Designing a minibinder for a VapC family toxin

How does a small protein grip a surface where oily side chains lie among charged ones? Covering nonpolar groups is favorable, but taking water away from a charge or a backbone amide has a cost unless the binder supplies a new partner. That is the problem posed by our target, a type II toxin-antitoxin system VapC family toxin from Candidatus Woesearchaeota.

The target sequence is: MRYFFDTYALVEIAEGSLSYEKYLESDAVTLKDNLAELYYFLLKKYDDKTADFFLDKFSKIAVELPITFIAKAMIFKHNHTKTRFSYIDCLGYIYSLENKRIFLTGDRAFEGMENVELVR

We start from this helical minibinder of 82 residues: MRRRRRRDRDDFSISDIFKESIAELREEMRNLSGFSRRERREIKREERRFFESIFNRFYKRNGRPTRFAVFFLQLIQILERL

The two are predicted to dock like this:
């Protein structure tokens, strides 16, 4: 199975979540934007050494967002204003659809959406 | 050679990254030749404490060692050798 790890998934993995243990063997990617959110979370909750460590390790699965996906992601955000998806949520979700990767998250805002594996 | 094998990021898992980290730590410990014996001990002790803190947080959260925590144990064991 091929996955896209959103920020929720990255945080759970970095914090040693048992529910995310099986995804450690998965073919996974993320965006630099998700890594920025991860870094800030770890900096606030722990320290810069912890944030630096996980940024360094998870950067190995970072991919570039093609420019052509920006319009699609922002149209998606525009059409889903009621759910109030963040800018980064929309980028990762559209990247996942366009690249045939399952969007892995624990954010209930994605419940019932296509191509989502919801894990808490 | 090894750069070619690392070029395909879509094939990398978190487990693969941490397996590489074990090899990287061994190489890093070999390349501390510019430091005194005392300095090398301090570097190893600080790195060991860091990985121990992560291992302990994972254990405390889950009530047992997880597969991910095992990578941190392996890193700790490298730092205890020599």
């Amino acid at each position: 199975m091929r996955y896209f790890f959103d920020t929720y998934a990255l945080v759970e993995i970095a914090e040693g979540s048992l529910s995310y243990e099986k995804y450690l063997e998965s073919d996974a990617v993320t965006l630099k934007d998700n890594l920025a959110e991860l870094y800030y979370f770890l900096l606030k909750k722990y320290d810069d050494k912890t944030a630096d460590f996980f940024l360094d390790k998870f950067s190995k699965i970072a991919v570039e967002l093609p420019i052509t996906f920006i319009a699609k992601a922002m149209i998606f955000k525009h059409n889903h204003t009621k759910t109030r998806f963040s800018y980064i949520d929309c980028l990762g979700y559209i990247y996942s659809l366009e690249n045939k990767r399952i969007f892995l998250t624990g954010d209930r805002a994605f419940e019932g959406m296509e191509n989502v594996e919801l894990v808490r | 050679m090894r750069r070619r094998r690392r070029r395909d990021r879509d094939d990398f898992s978190i487990s693969d990254i941490f397996k590489e980290s074990i090899a990287e730590l061994r190489e890093e410990m070999r390349n501390l030749s510019g430091f005194s014996r005392r300095e090398r001990r301090e570097i190893k002790r600080e790195e060991r404490r860091f990985f121990e803190s992560i291992f302990n947080r994972f254990y405390k959260r889950n009530g047992r060692p997880t597969r991910f925590a095992v990578f941190f144990l392996q890193l700790i064991q490298i730092l205890e050798r020599l």

All structures and binding outcomes here are computed predictions, not measurements. Each design is made from the best one so far, which we call the parent sequence, and is compared with it. Replacements are always in the binder.

We begin with F12Y, which is predicted to be helpful. In the loop before the binder's first helix, Phe12 only grazes the target. Tyrosine settles against target Lys60 and Ile61, and its backbone hydrogen bonds to that of target Ala28. That bond does not use the new hydroxyl, so the benefit may come from a better seated loop. This becomes the parent sequence.

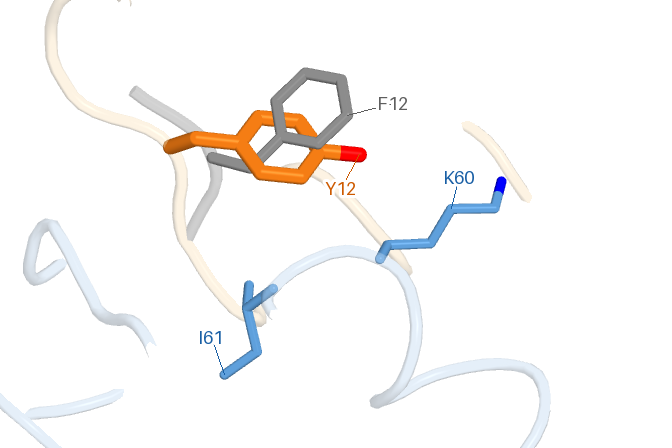
F12Y, with the old side chain in gray, the new one in orange, and target Lys60 and Ile61 in blue. Only one of the repeated predictions is pictured each time, with dashes for its possible hydrogen bonds; the text goes by what most predictions agree on, which may be fewer bonds.

Next, S21L with F50N gives a far poorer predicted binder. In the first helix, Leu21 trades serine's hydrogen bond to target Lys57 for packing against that lysine and target Phe53. In the second, Phe50 covers target Lys49, Thr50 and Phe53, whereas asparagine hardly reaches Lys49. This design alone cannot divide the blame.

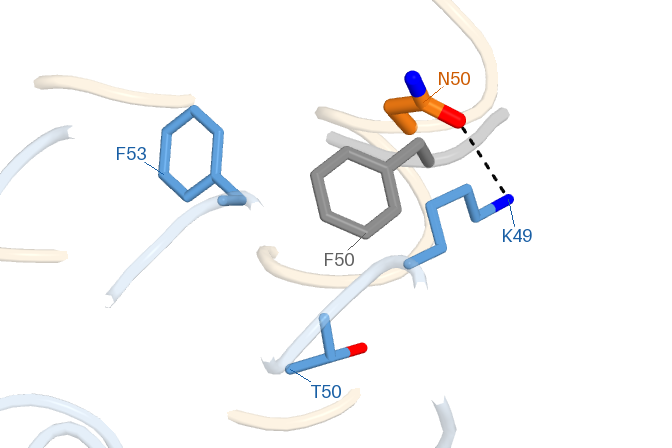
F50N beside target Lys49, Thr50 and Phe53.

The I14F design is predicted to bind more weakly. Ile14, at the start of the binder's first helix, rests on target Leu24 and Phe58. Phenylalanine also reaches target Phe5, Ile13 and Ile61, but binder Tyr12 loses its hold on target Ala28 and Lys60. The larger ring seems to win its contacts at the loop's expense.

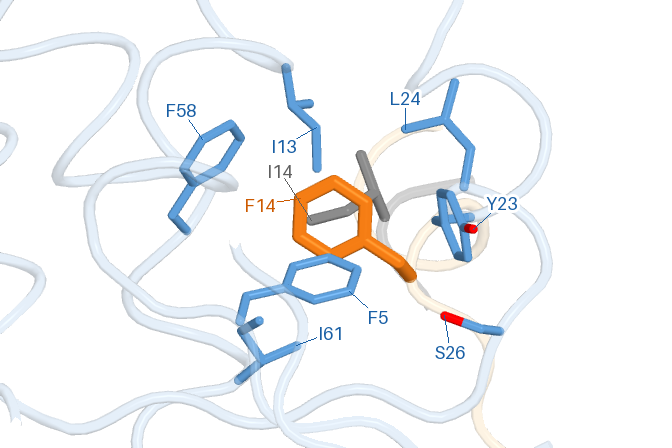
I14F among target Phe5, Ile13, Leu24, Phe58 and Ile61.

D11I is predicted to be harmless. Asp11, in the binder's loop, lies close to another negative charge, target Asp27. Isoleucine removes that pairing and most of the contact, but brings no clear gain, so the parent sequence stands.

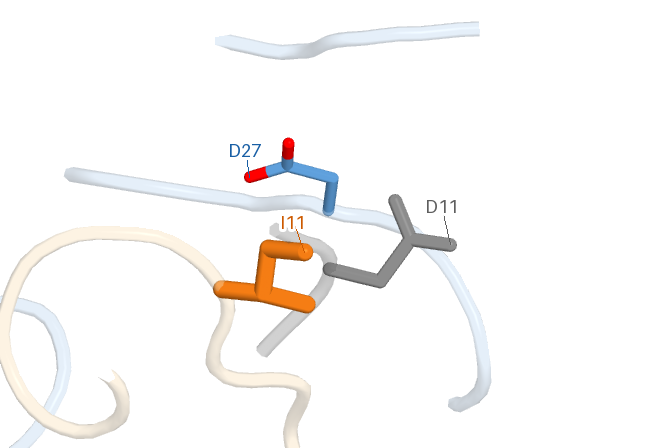
D11I beside target Asp27.

Combining I17W and N62K is predicted to be very harmful. In the first helix, Ile17 touches target Lys57 and Lys60, while tryptophan keeps only Lys57. In the second, Asn62 hydrogen bonds to the backbone of target Gly16 and leans on Leu18, while lysine finds no lasting partner. Backbone bonds to target Leu24 and Ala28 from the binder's loop also go. Either replacement could be responsible.

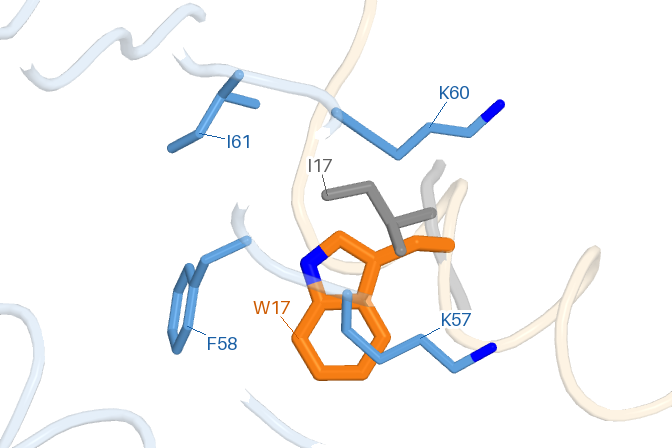
I17W with target Lys57, Phe58, Lys60 and Ile61.

D11L leaves predicted binding about the same. Leucine, like isoleucine, only brushes target Asp27, which suggests that relieving the repulsion from the original aspartate is worth little.

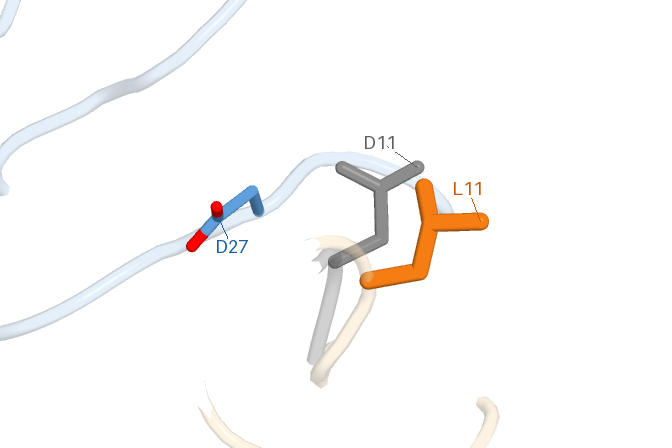
D11L beside target Asp27.

With F50N alone, the design is predicted to bind far more weakly. The small polar amide again gives up target Thr50 and Phe53. The binder shifts, and its Phe18 comes away from target Phe53 and Lys57. The ring at position 50 thus appears to steady the wider interface, and its loss could be enough to explain the earlier result with S21L.

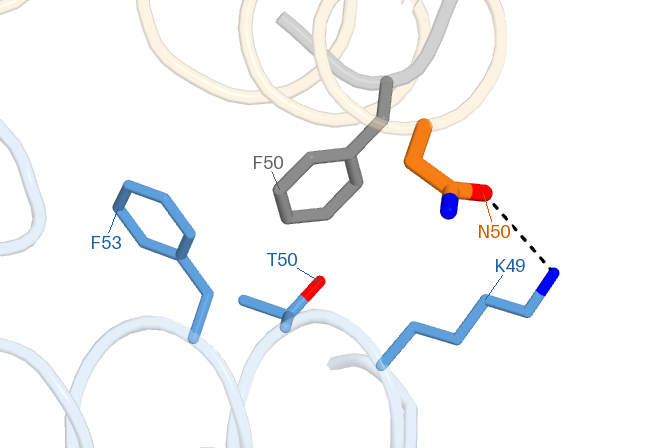
F50N with target Lys49, Thr50 and Phe53.

D11R is predicted to be neutral. Arginine reverses the charge beside target Asp27, stays in contact with it, and adds a hydrogen bond to the backbone of target Glu25. Such a bond may do little more than replace one to water.

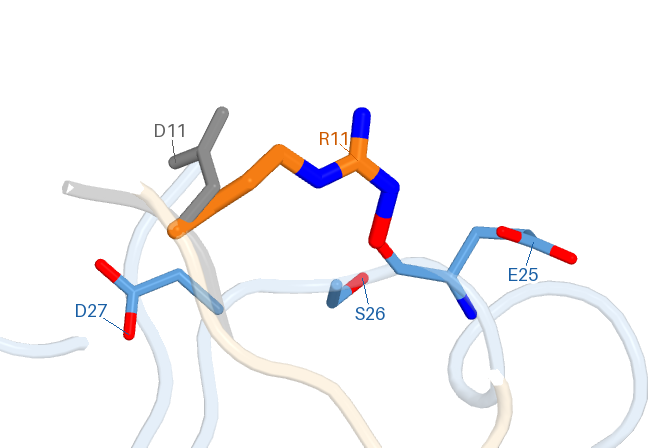
D11R near target Glu25, Ser26 and Asp27.

I17L gives a poorer predicted binder. Leucine keeps target Lys60 but exchanges Lys57 for Phe58 and Ile61, and binder Ile54 loses touch with target Phe53 and Phe54. Leucine and isoleucine have the same size and differ in where they branch, so shape probably matters here.

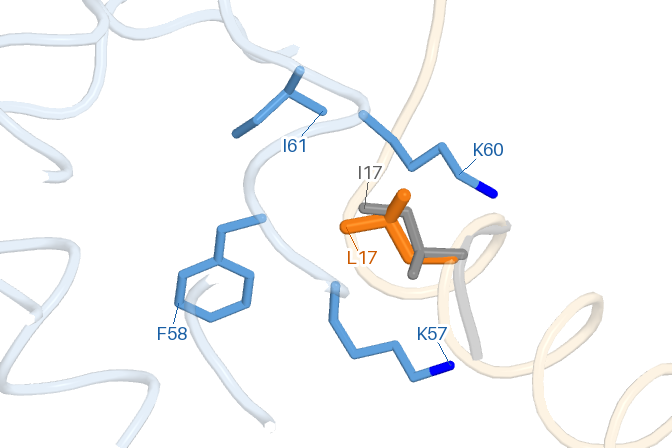
I17L among target Lys57, Phe58, Lys60 and Ile61.

R61K is predicted to be harmless. Arg61, in the binder's second helix, forms salt bridges with target Glu12 and Glu15 and hydrogen bonds to the latter's backbone. Lysine simply lies along target Glu15, Gly16 and Ser17. Those bonds look dispensable, although both residues are positive, so we learn nothing about removing the charge.

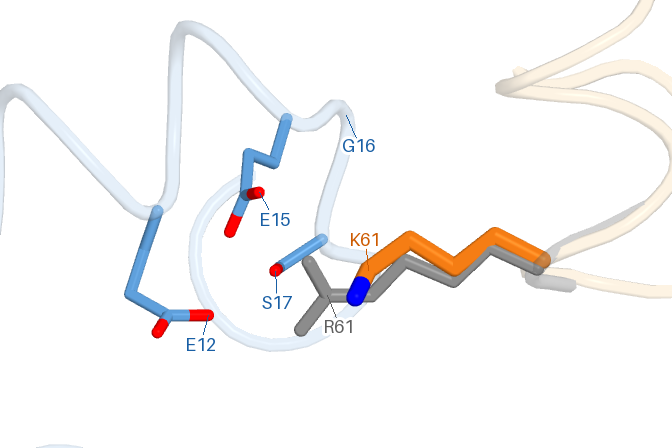
R61K with target Glu12, Glu15, Gly16 and Ser17.

The design carrying F58S and T66R is predicted to bind much more weakly. The binder's Phe58, in the second helix, spreads over target Ala14, Glu15 and Gly16, while serine scarcely meets the glycine. In the following loop, position 66 moves from target Leu18 to Glu21, and the whole binder shifts. Glycine leaves backbone open for a flat ring to cover, so losing the ring is a plausible cause, but neither replacement is tested alone.

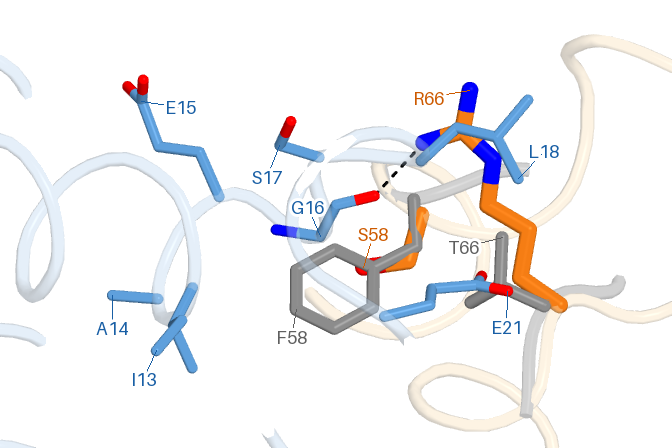
F58S and T66R near target Ala14, Glu15, Gly16, Leu18 and Glu21.

S21A makes little difference to predicted binding. Alanine replaces serine's hydrogen bond to target Lys57 with simple packing, so the hydroxyl appears unnecessary. The parent sequence still carries only F12Y.

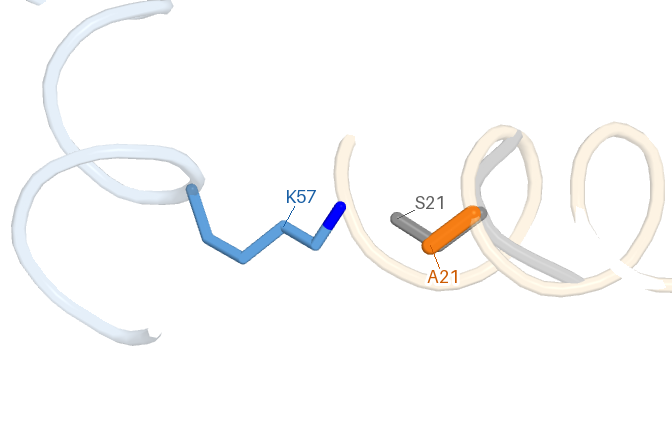
S21A beside target Lys57.

R67Q, in the third helix, is predicted to be harmless. Glutamine gives up arginine's salt bridge with target Glu25 but keeps both the packing against target Glu21 and the hydrogen bond to it. That bond comes from the binder's backbone, which may explain the tolerance.

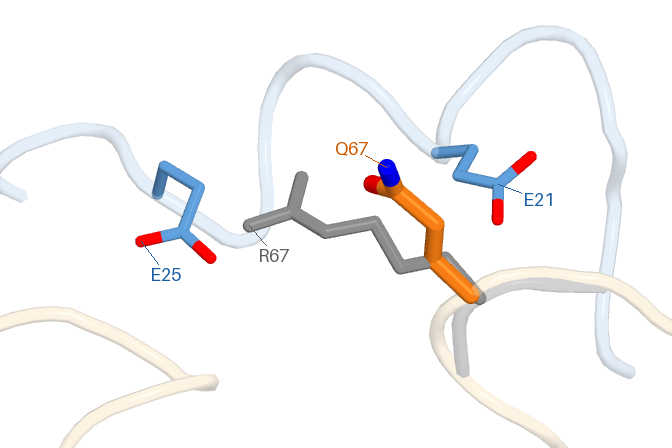
R67Q with target Glu21 and Glu25.

Together, F50L and F68M are predicted to be neutral. Leu50 loses target Thr50 but, unlike asparagine, still covers Lys49 and Phe53. In the third helix, Met68 meets target Ile13 and Leu24 just as phenylalanine does. Keeping both patches under nonpolar side chains may suffice, or a loss at one may offset a gain at the other.

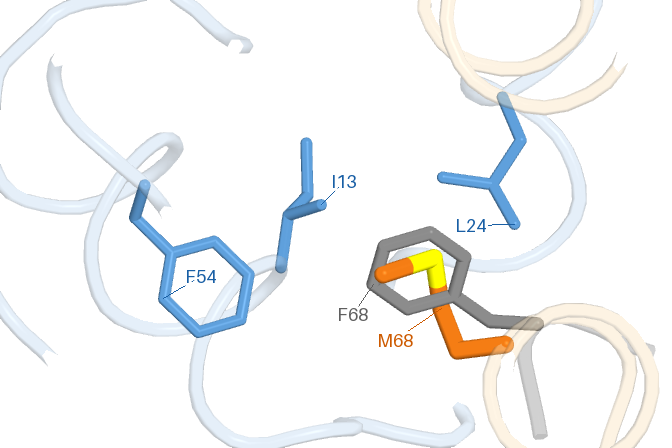
F68M near target Ile13, Leu24 and Phe54.

Pairing S21A with F68M gives a design predicted to bind more tightly. Ala21 again rests on target Lys57 in place of the hydrogen bond, and Met68 keeps target Ile13 and Leu24. Elsewhere, the backbone of binder Tyr12 gains a hydrogen bond to target Asp27, while binder Phe18 and Ile54 lose some packing. These contacts do not clearly explain the gain. Since S21A alone is neutral, methionine seems to help in this setting, but we cannot tell whether it needs the alanine. Both join F12Y in the parent sequence.

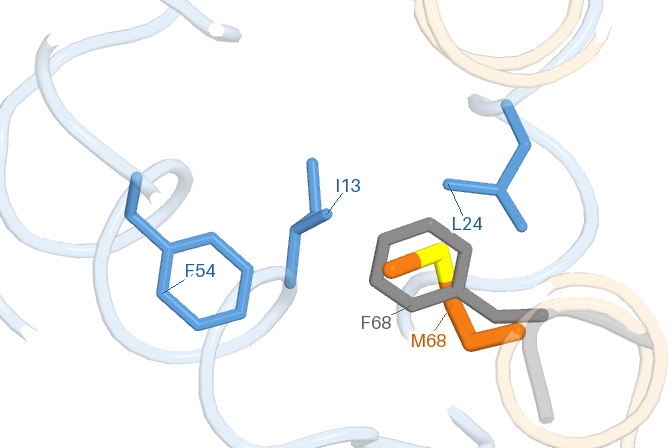
F68M with target Ile13, Leu24 and Phe54.

Adding S15R and L75M leaves predicted binding essentially unchanged. In the first helix, Arg15 keeps the backbone bond to target Leu24 and turns serine's hydrogen bond with target Glu25 into a salt bridge. In the third, Leu75 has no stable contact, and methionine only skims target Phe53. Neither is carried forward.

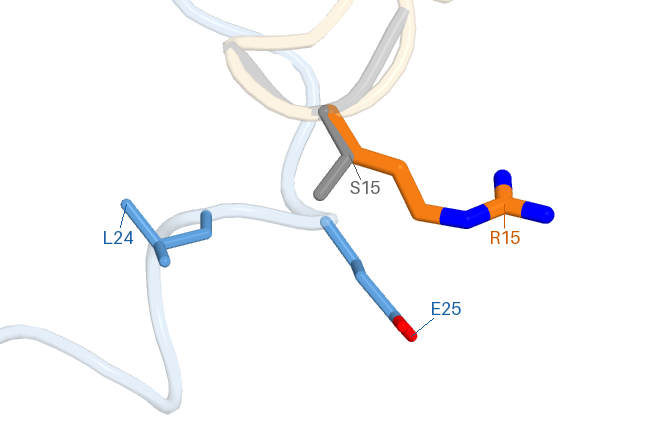
S15R beside target Leu24 and Glu25.

F58Y with F72R is predicted to be very harmful. In the parent sequence, binder Phe58 covers target Ala14 through Gly16, and Phe72, in the third helix, sits against target Phe53 and Phe54. The new design cannot be placed reliably, so we have no new contacts to read. Putting a charge against that aromatic patch is likely costly, though the added hydroxyl may also contribute.

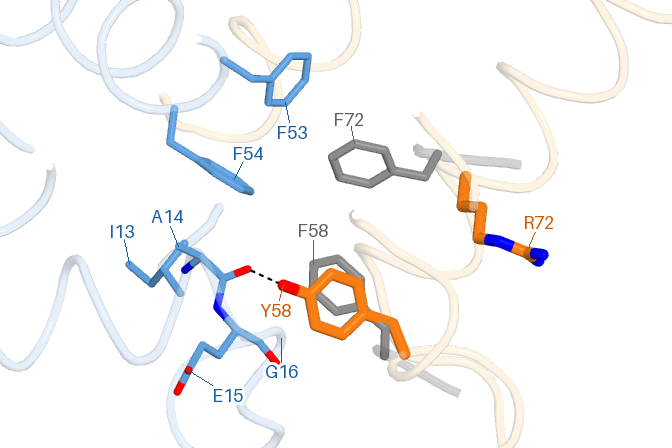
F58Y and F72R with target Ala14, Glu15, Gly16, Phe53 and Phe54.

D11K is predicted to be harmless. Like arginine, lysine removes the like-charge pairing with target Asp27 and hydrogen bonds to the backbone of target Glu25, while binder Tyr12 loses its bond to Asp27. Charge again seems unimportant here, and the aspartate stays.

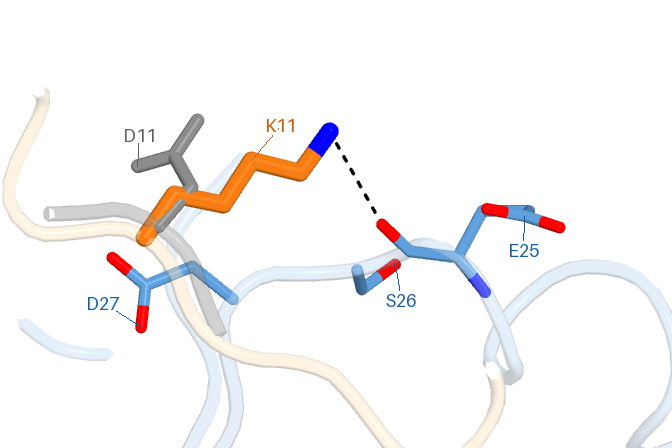
D11K near target Glu25, Ser26 and Asp27.

I17Q yields a much poorer predicted binder. Ile17 in this parent sequence touches target Lys57, Phe58 and Lys60. Glutamine keeps the lysines but loses the ring, and binder Tyr12 loses its bonds to target Asp27 and Ala28. Lysines have long hydrocarbon stems, so this spot is probably more oily than its charges suggest, and a poor home for an amide.

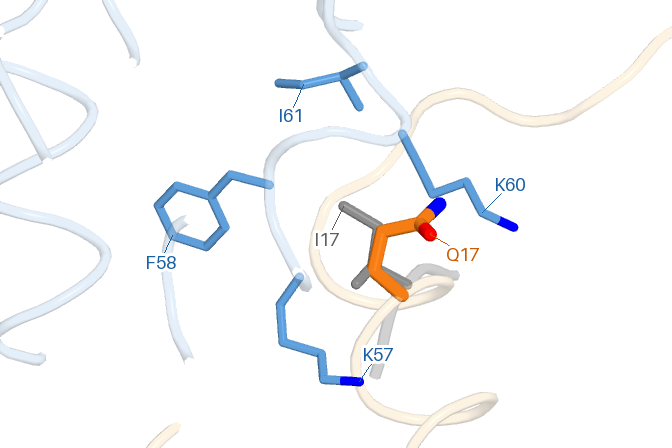
I17Q among target Lys57, Phe58, Lys60 and Ile61.

The best design overall therefore carries F12Y, S21A and F68M. It is a better predicted binder than the starting design, and its interface is modelled with confidence.

Its sequence is: MRRRRRRDRDDYSISDIFKEAIAELREEMRNLSGFSRRERREIKREERRFFESIFNRFYKRNGRPTRMAVFFLQLIQILERL

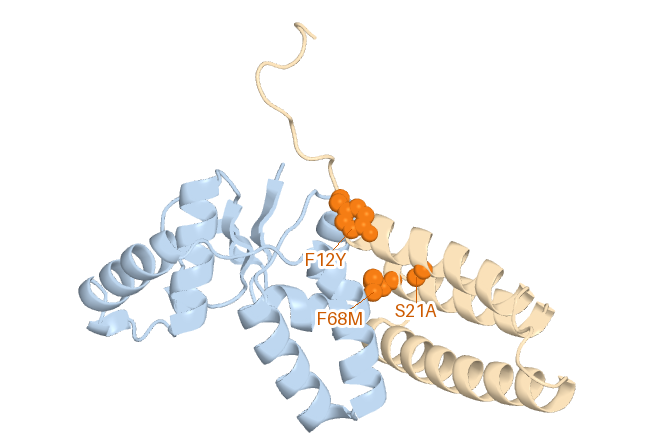
The final complex, with the target in pale blue, the binder in pale orange, and the side chains from F12Y, S21A and F68M as orange spheres.

So what does this target want from a binder? The predictions favor nonpolar cover for target Phe53 and Phe54, a patch served by binder Phe18, Phe50, Phe51 and Phe72. The evidence is clearest at position 50, which needs a sizeable hydrophobic side chain. They also favor isoleucine at binder positions 14 and 17, tyrosine at 12 with its backbone bonded to the target, and alanine at 21 together with methionine at 68. Binder Phe58 and Asn62, around target Gly16, look worth keeping, although they, like Phe72, are tested only in paired replacements.

The predictions argue against polar amides at binder positions 17 and 50, extra bulk at 14, and even altered branching at 17. They are largely indifferent to the replacements tried at 11, 15, 61 and 67, where charged contacts come and go. On this surface, they favor well fitted nonpolar side chains and preserved backbone hydrogen bonds over additional salt bridges.